# Mutations at the interface of a nanobody with toxin RelG

Target, toxin RelG: MTRKVILSRAVDRWLRKADARVARNIRDAIRWIAAAENPRVKGKALTGNLAGLWRYRVGDYRIVCRLDDAELMVLVLRVEHRSNVYRASRNQDSS

Starting nanobody, numbered sequentially rather than by an antibody scheme: QWQLVESGGGLVQAGGSLRLSCTASGFTVSDALIGWYRQTAGNEREWVAFISWNGTTGYADSVKGRFTISRDNAKNTVYLQMNSLKPEDTAVYYCAARPDDDDDLVRFRRYWGQGTPVTVSS

Here is the predicted structure of the unmutated complex.
């Protein structure tokens, strides 16, 4: 069963401005997460005050999303380059 | 301070209709993922419908074709139009929000209203 994909407005804007190859790779990963029977097998659960969120690696980028099983929804909250993770997630434990 | 206030619940006969309202304060409904949930005594809350900031909607199978979620941005309100009501739709209905713009993890948290009871009699 394919999940509905909801992009945060920040992610939507980011994808529209990103290099075309990078944007395609990120969209392909999101498509996989939405279609996978168990998307959690390839992601890493976040902890602490980010509990309930999942992180996925796509090349030098990270996707942070929420998987709402009851709603059949994936909410894509952030896409960040690995080198910028500290600034965007300072109150997170490991992204 | 974020608040959600549901209204529009009441008693209705089977086959009838009700429209529930969820009015937000402290944030703009078009900047949030809004959902409707319902709860019967002794059970967990059950998801009913959502509407996202870009207008994407989704419905639980039990309500598809009978319920419609919509949004009026001028009134900062989300509606649940409930048609062809059945006794099994009897529940307390809650709206919930995940607002998009909050540095303090609001984007990752879900905020609940206080609920509005709906009774569908046969």
């Amino acid at each position: 069963m394919t999940r509905k994909v909801i992009l945060s407005r920040a992610v939507d804007r980011w994808l529209r401005k990103a290099d075309a190859r990078v944007a395609r790779n990120i969209r392909d990963a999101i498509r996989w997460i939405a279609a996978a029977e168990n998307p959690r097998v390839k992601g890493k659960a976040l902890t602490g005050n980010l509990a309930g969120l999942w992180r996925y690696r796509v090349g030098d980028y990270r996707i942070v999303c929420r998987l709402d099983d009851a709603e059949l929804m994936v909410l894509v909250l952030r896409v960040e380059h690995r080198s910028n993770v500290y600034r965007a997630s300072r109150n997170q434990d490991s992204s | 301070q974020w608040q959600l206030v549901e209204s529009g619940g009441g008693l209705v006969q089977a086959g009838g209709s009700l429209r529930l309202s969820c009015t937000a304060s402290g944030f703009t409904v078009s900047d949030a993922l809004i959902g409707w949930y319902r709860q019967t005594a002794g059970n967990e809350r059950e998801w009913v419908a959502f509407i996202s900031w870009n207008g994407t909607t989704g419905y639980a199978d039990s309500v598809k074709g009978r319920f419609t979620i919509s949004r009026d941005n001028a009134k900062n309100t989300v509606y649940l139009q409930m048609n062809s009501l059945k006794p099994e739709d009897t529940a307390v209905y809650y709206c919930a929000a995940r607002p998009d713009d909050d540095d303090d993890l609001v984007r990752f948290r879900r905020y609940w209203g206080q609920g509005t009871p709906v009774t569908v009699s046969s």

All structures were generated by a model, and the effects on binding were predicted from them rather than measured.

## The charged contacts and the CDR2 loop

The first candidate carried p.Asp31Glu/p.Thr56Val/p.Arg98Asp. In the starting nanobody, which served as the parent, Asp31 in CDR1 formed a salt bridge with RelG Arg9, and Thr56 in CDR2 rested on RelG Ile6. Arg98 in CDR3 paired with RelG Asp68 while lying near the like-charged RelG Arg66. The combination was predicted to be strongly deleterious, and no reliable binding pose emerged. Reversing the charge beside RelG Asp68 was a plausible cause, although it was not tested alone.

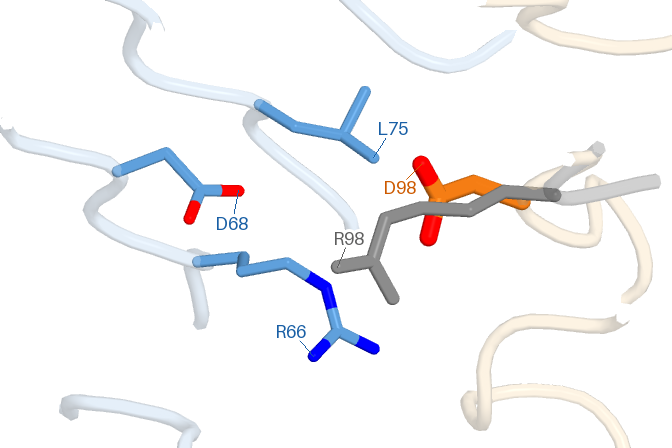
Binder mutation p.Arg98Asp, with the old side chain in gray, the new one in orange, and RelG Arg66, Asp68 and Leu75 in blue. In every panel, a dashed line is a polar contact in that particular model; the description keeps to bonds found in a majority of the models.

In p.Trp53Tyr/p.Arg98Trp/p.Phe108Tyr, Arg98 was replaced together with two aromatic residues. Trp53 in CDR2 had covered RelG Ile6, Leu7, Ser8 and Leu75 and hydrogen-bonded to that Leu7 backbone, while Phe108 in CDR3 had touched RelG Leu77. This candidate was far inferior by the score and could not be placed with confidence. Both a smaller ring at position 53 and the loss of charge at 98 could have contributed.

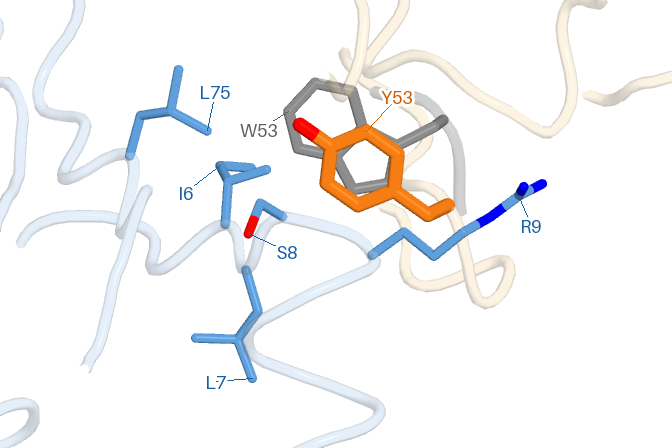
Binder p.Trp53Tyr beside RelG Ile6, Leu7, Ser8, Arg9 and Leu75.

The pair p.Thr57Ile/p.Leu105Ile altered Thr57 in CDR2, which made a backbone hydrogen bond to RelG Lys4, and Leu105 in CDR3, which grazed RelG Leu50. It was predicted to stabilize the complex and became the parent. Ile57 only brushed RelG Lys4 and Ile105 had no persistent partner, so the contacts did not explain the gain.

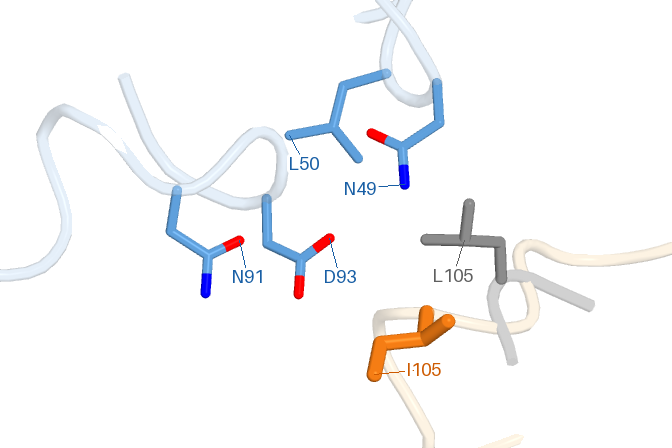
Binder p.Leu105Ile with RelG Asn49, Leu50, Asn91 and Asp93.

Next came p.Ser52Met/p.Asp100Tyr/p.Arg107Gln. Ser52 in CDR2 sat against RelG Ile6. In CDR3, Asp100 touched RelG Arg9 and hydrogen-bonded to its backbone, whereas Arg107 made no lasting contact. A large destabilization was predicted, and the binding mode was unresolved. The bulkier side chains at 52 and 100 may have crowded sites suited to short ones.

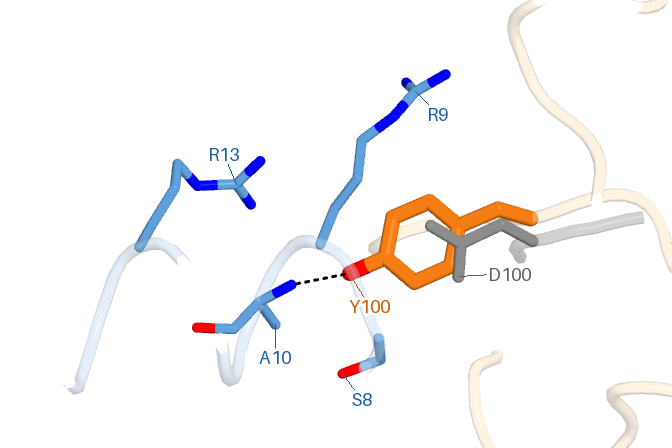
Binder p.Asp100Tyr near RelG Ser8, Arg9, Ala10 and Arg13.

The candidate p.Arg98Tyr/p.Ile105Leu replaced the arginine paired with RelG Asp68 and restored leucine at 105, where isoleucine had no regular contact. By the score it was greatly inferior to the parent, and it gave no dependable pose. Because Leu105 had been compatible with the starting interface, suspicion fell mainly on Tyr98, which could not form a salt bridge.

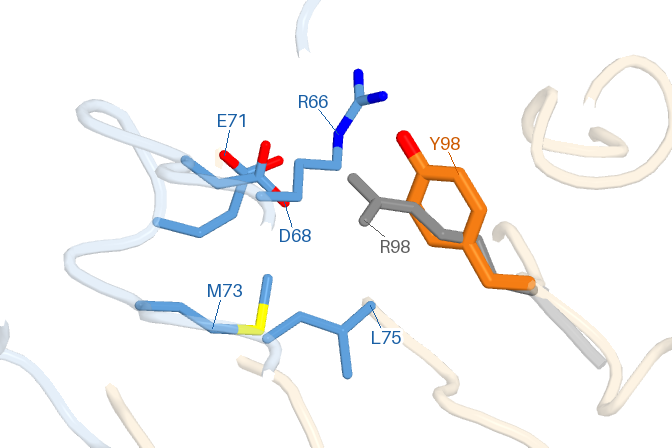
Binder p.Arg98Tyr, overlaid on the parent's pose, with RelG Arg66, Asp68, Glu71, Met73 and Leu75.

With p.Thr56Val/p.Val106Ala, the changes fell on Thr56, then touching RelG Lys4 and Ile6, and Val106 in CDR3, which had no stable partner. The pair was predicted to be beneficial and was carried forward. Val56 kept both contacts, and Ala106 settled against RelG Leu50. A methyl in place of a hydroxyl may have suited the nonpolar RelG Ile6, or the smaller alanine may have let CDR3 approach more closely.

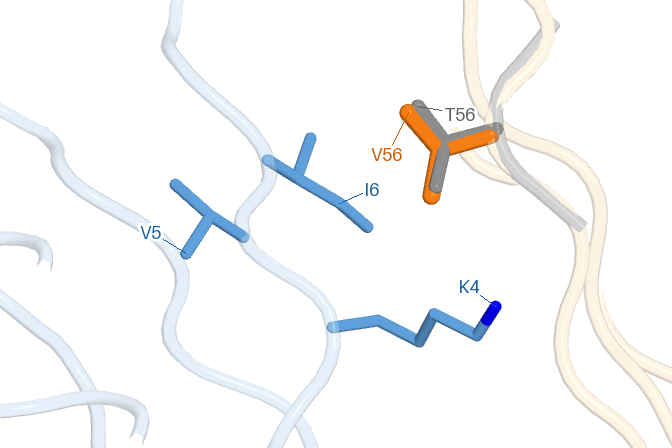
Binder p.Thr56Val alongside RelG Lys4, Val5 and Ile6.

## The nonpolar surfaces and their charged neighbors

In the updated parent, Ile105 lay against RelG Leu53, Leu77 and Arg78, and Arg98 remained near RelG Arg66. Changing both through p.Arg98Trp/p.Ile105Leu was predicted to destabilize the complex severely. No trustworthy pose was available for inspection. A bulky neutral ring may have been unsuited to the charged surroundings of position 98, and leucine's different branching may have disturbed the packing at 105.

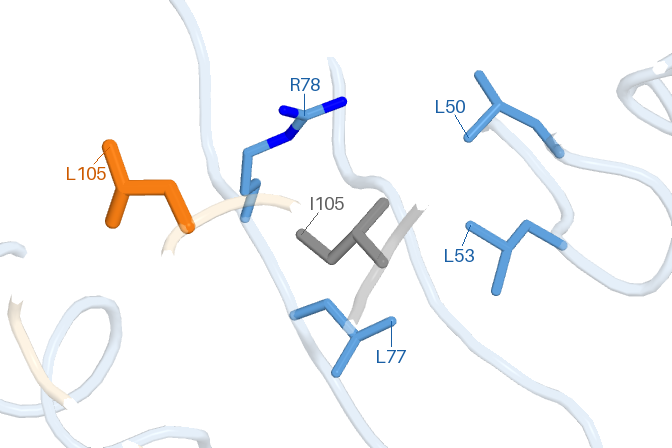
Binder p.Ile105Leu, superimposed on the parent's pose, with RelG Leu50, Leu53, Leu77 and Arg78.

The set p.Asp31Arg/p.Leu33Val/p.Phe50Trp changed the acidic partner of RelG Arg9 and two nonpolar residues. Leu33 in CDR1 and Phe50 in CDR2 both touched RelG Ile6 and Met73, and Phe50 also reached RelG Lys4 and Glu71. The candidate was inferior by the score. Trp50 retained those contacts and added a hydrogen bond to the RelG Glu71 backbone, but Val33 no longer reached RelG Met73, and Arg31 placed a positive charge beside RelG Arg9. Repulsion and reduced packing probably outweighed the added bond.

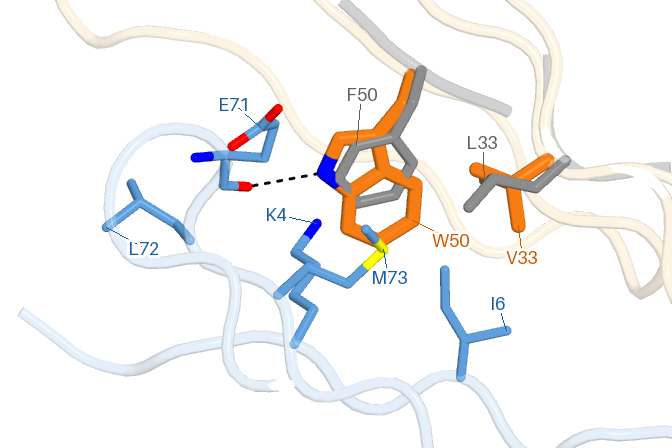
Binder p.Leu33Val/p.Phe50Trp with RelG Lys4, Ile6, Glu71 and Met73.

Leu33, the neighbor of RelG Ile6 and Met73, was enlarged in p.Leu33Tyr/p.Phe108Leu, which also removed the ring then resting on RelG Arg66. The predicted effect was strongly deleterious. Tyr33 touched only RelG Ile6, Leu108 met RelG Leu53, and binder Trp53 lost RelG Ile6 and Leu7 while gaining RelG Asp12. These changes suggested that the mutations had disrupted CDR2 packing beyond their own sites.

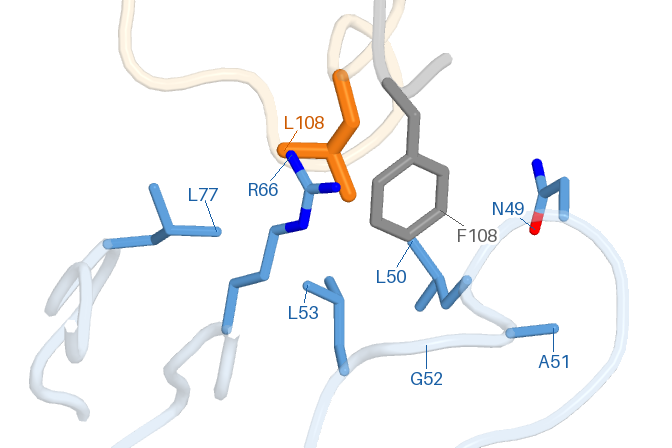
Binder p.Phe108Leu among RelG Leu50, Leu53, Arg66 and Leu77.

The candidate p.Ser52Asp/p.Arg110Gln altered the serine against RelG Ile6 and a CDR3 arginine that bridged to RelG Glu71 near RelG Arg66. It was much inferior by the score, and its placement on the target was uncertain. Likely costs were a carboxylate beside a hydrophobic side chain and the removal of an ion pair.

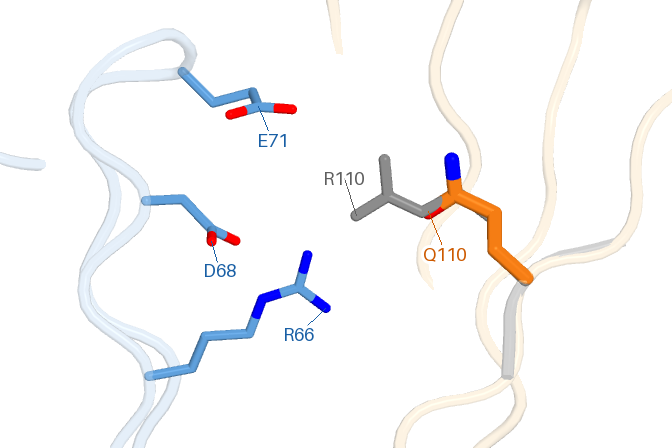
Binder p.Arg110Gln, overlaid on the parent's pose, with RelG Arg66, Asp68 and Glu71.

In p.Arg98Tyr/p.Ile105Thr, the arginine near RelG Arg66 was replaced along with the isoleucine on RelG Leu53, Leu77 and Arg78. These mutations were predicted to destabilize the complex greatly. The nanobody shifted, with Tyr98 meeting RelG Leu75, Thr105 finding no consistent partner, and Trp53 leaving RelG Ile6 and Leu7. The new tyrosine contact apparently did not compensate for the packing lost elsewhere.

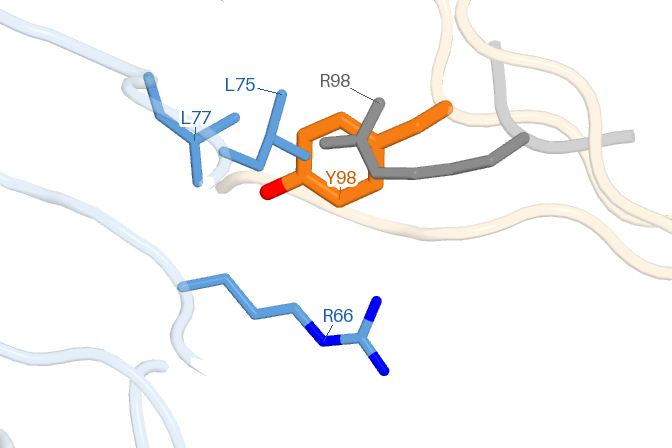
Binder p.Arg98Tyr near RelG Arg66, Leu75 and Leu77.

The combination p.Trp53Tyr/p.Ile57Trp/p.Phe108Val followed. Trp53 spanned RelG Ile6 through Arg9 as well as RelG Leu75, Ile57 grazed RelG Lys4, and Phe108 lay on RelG Arg66. A highly deleterious effect was predicted. Tyr53 preserved the hydrogen bond to the RelG Leu7 backbone but missed RelG Arg9 and Leu75. Trp57 made a backbone hydrogen bond to RelG Lys4, and Val108 touched RelG Leu77 instead. The smaller side chains at 53 and 108 may have given up more than these contacts supplied.

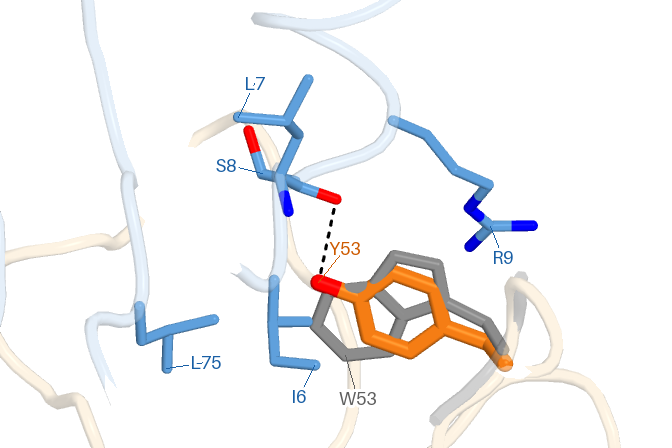
Binder p.Trp53Tyr with RelG Ile6 through Arg9 and Leu75.

## The loops facing RelG Arg9 and Arg66

The pair p.Asp100Gln/p.Ala106Asn replaced the alanine on RelG Leu50 and an aspartate that touched RelG Ser8 and held RelG Arg9 by a salt bridge and a bond to its backbone. It was predicted to be neutral, so the parent was retained. Gln100 kept the hydrogen bond and packing on RelG Arg9 without the salt bridge, while Asn106 disengaged. The charge at 100 may have been dispensable, or new backbone hydrogen bonds from binder Ser30 and Ile57 may have offset the losses.

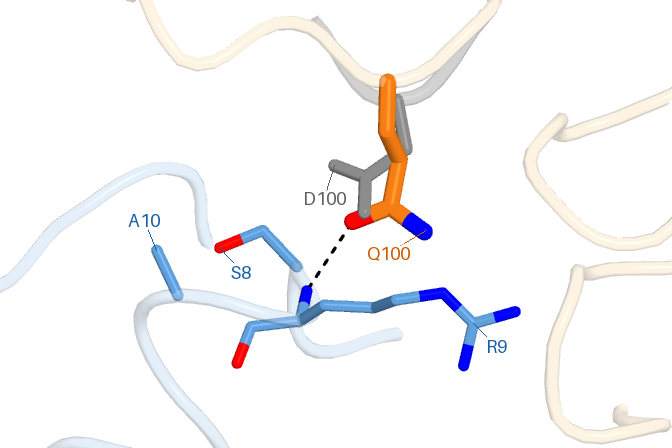
Binder p.Asp100Gln beside RelG Ser8, Arg9 and Ala10.

Within CDR3, p.Arg98Pro/p.Asp100Asn/p.Phe108Tyr changed two neighbors of RelG Arg66 and the aspartate paired with RelG Arg9. The score placed this candidate far below the parent, and no convincing pose was found. Since an amide had been tolerated at 100, likelier causes were proline, which removes the charge and restricts the backbone, or the added hydroxyl at 108.

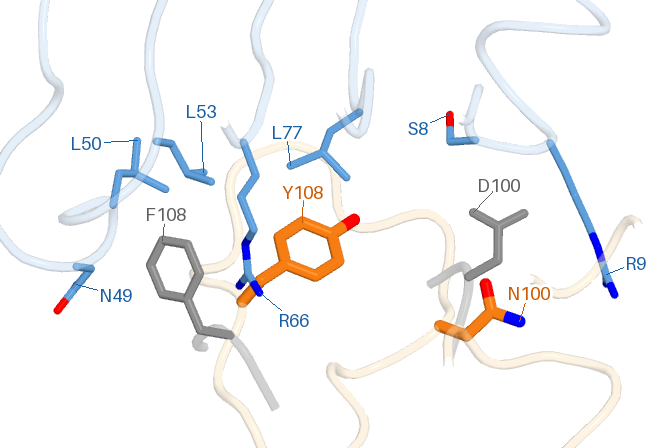
Binder p.Asp100Asn/p.Phe108Tyr with RelG Ser8, Arg9, Leu53, Arg66 and Leu77.

The mutations p.Trp53Leu/p.Arg98Phe removed the indole spread along RelG Ile6 through Arg9 and the arginine beside RelG Arg66. They were predicted to be severely deleterious, and the complex could not be modelled reliably. Leucine offers less surface and no side-chain hydrogen bond, and phenylalanine carries no charge, so either could have been responsible.

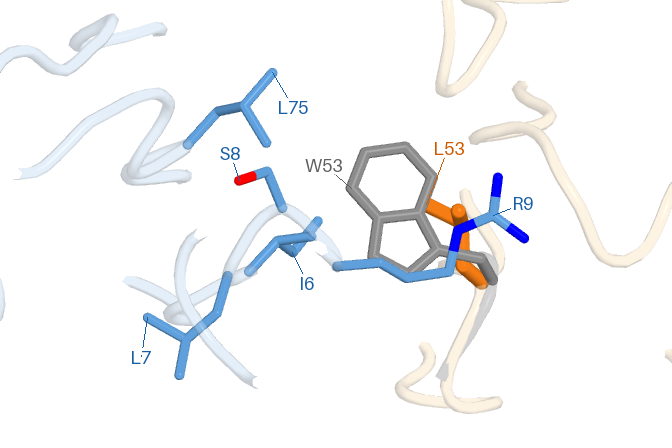
Binder p.Trp53Leu, superimposed on the parent's pose, with RelG Ile6, Leu7, Ser8, Arg9 and Leu75.

The candidate p.Ser30Thr/p.Asp102Glu/p.Asp103Arg changed one CDR1 and two CDR3 residues, none in sustained contact with RelG. It was superior by the score and became the parent. Thr30 lightly touched RelG Arg9, Glu102 just reached RelG Arg78, and Arg103 remained unengaged. Elsewhere, binder Ala106 gained a backbone hydrogen bond to RelG Arg66, and binder Arg110 no longer lay close to that like charge. The benefit may therefore have come indirectly, through an adjustment of CDR3.

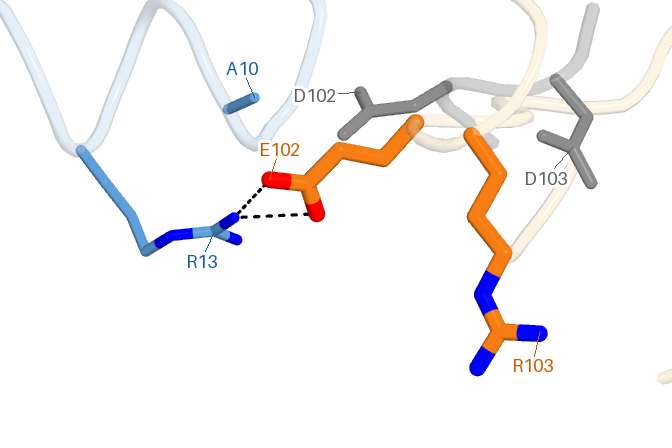
Binder p.Asp102Glu/p.Asp103Arg with RelG Ala10 and Arg13.

In this parent, Arg98 bridged to both RelG Asp68 and Glu71, and Phe108 rested on RelG Arg66. For p.Arg98Asn/p.Phe108Tyr, the prediction was a large destabilization of the complex. Tyr108 stayed on RelG Arg66, but Asn98 had no enduring contact, Leu33 left RelG Met73, and Ala106 lost its hydrogen bond. Removal of the salt bridges was the simplest explanation.

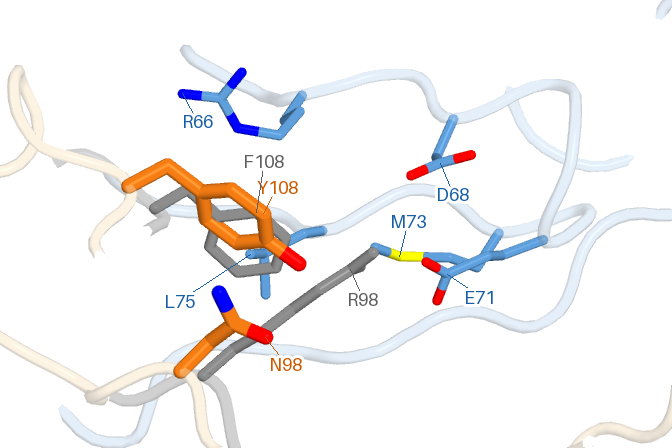
Binder p.Arg98Asn/p.Phe108Tyr with RelG Arg66, Asp68, Glu71, Met73 and Leu75.

The set p.Asp31Ser/p.Phe50Glu/p.Arg98Tyr replaced salt-bridge partners of RelG Arg9, Asp68 and Glu71, plus the ring covering RelG Lys4, Ile6, Glu71 and Met73. It was far inferior by the score. In a shifted pose, Ser31 scarcely met RelG Arg9, Glu50 paired with RelG Lys4, and Tyr98 lay on RelG Met73 and Leu75. Binder Ser52 and Trp53 both lost RelG Ile6. The new ion pair probably could not replace the former charge pairing and nonpolar packing.

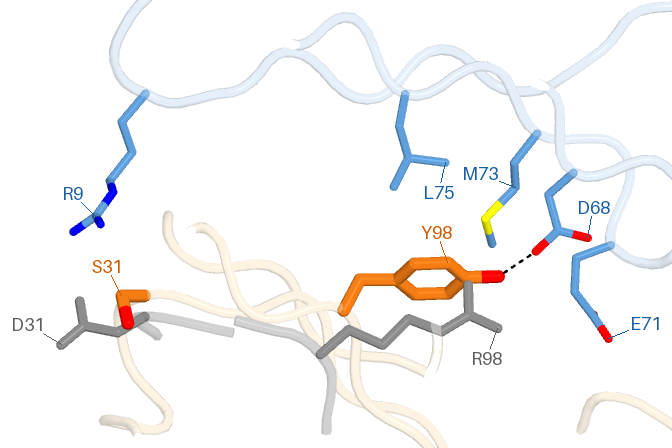
Binder p.Asp31Ser/p.Arg98Tyr with RelG Arg9, Asp68, Glu71, Met73 and Leu75.

## The interface as a whole

The best design carried p.Ser30Thr/p.Thr56Val/p.Thr57Ile/p.Asp102Glu/p.Asp103Arg/p.Leu105Ile/p.Val106Ala. It was far superior to the starting nanobody by the score, and its interface was predicted with confidence.

Final nanobody: QWQLVESGGGLVQAGGSLRLSCTASGFTVTDALIGWYRQTAGNEREWVAFISWNGVIGYADSVKGRFTISRDNAKNTVYLQMNSLKPEDTAVYYCAARPDDERDIARFRRYWGQGTPVTVSS

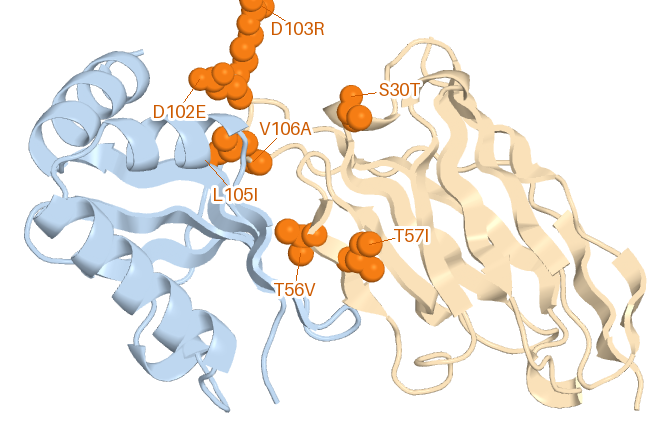
The whole final complex, with RelG in pale blue, the nanobody in pale orange, and side chains that differ from the start as orange spheres.

The predictions favored a binder that covered the RelG strand surface around Ile6, Met73 and Leu75 with closely fitted, mostly nonpolar side chains. On the nanobody, this meant aromatic Phe50 and Trp53, aliphatic Leu33 and Val56, and a small Ser52, with Trp53 also bonding to the RelG Leu7 backbone. CDR3 extended the packing through a branched Ile105 on RelG Leu77, a small Ala106 on RelG Leu50 and Leu53, and the Phe108 ring on RelG Arg66.

They also favored complementary charges around that surface. Binder Arg98 paired with RelG Asp68 and Glu71, and the latter was further held by binder Arg110 and the framework residues Tyr37 and Trp47. Binder Asp31 and Asp100 faced RelG Arg9, although glutamine was tolerated at 100 in one candidate.

The clearest change to avoid was replacement of Arg98. Every candidate lacking it was predicted to be strongly deleterious, though each carried other mutations too. With the same caveat, the predictions disfavored a positive charge at 31, bulk or charge at 52, smaller side chains at 53, and substitutions at 33, 50 or 108. The predicted gains came from changes at lightly engaged or unengaged loop positions that left the central aromatic and charged residues in place.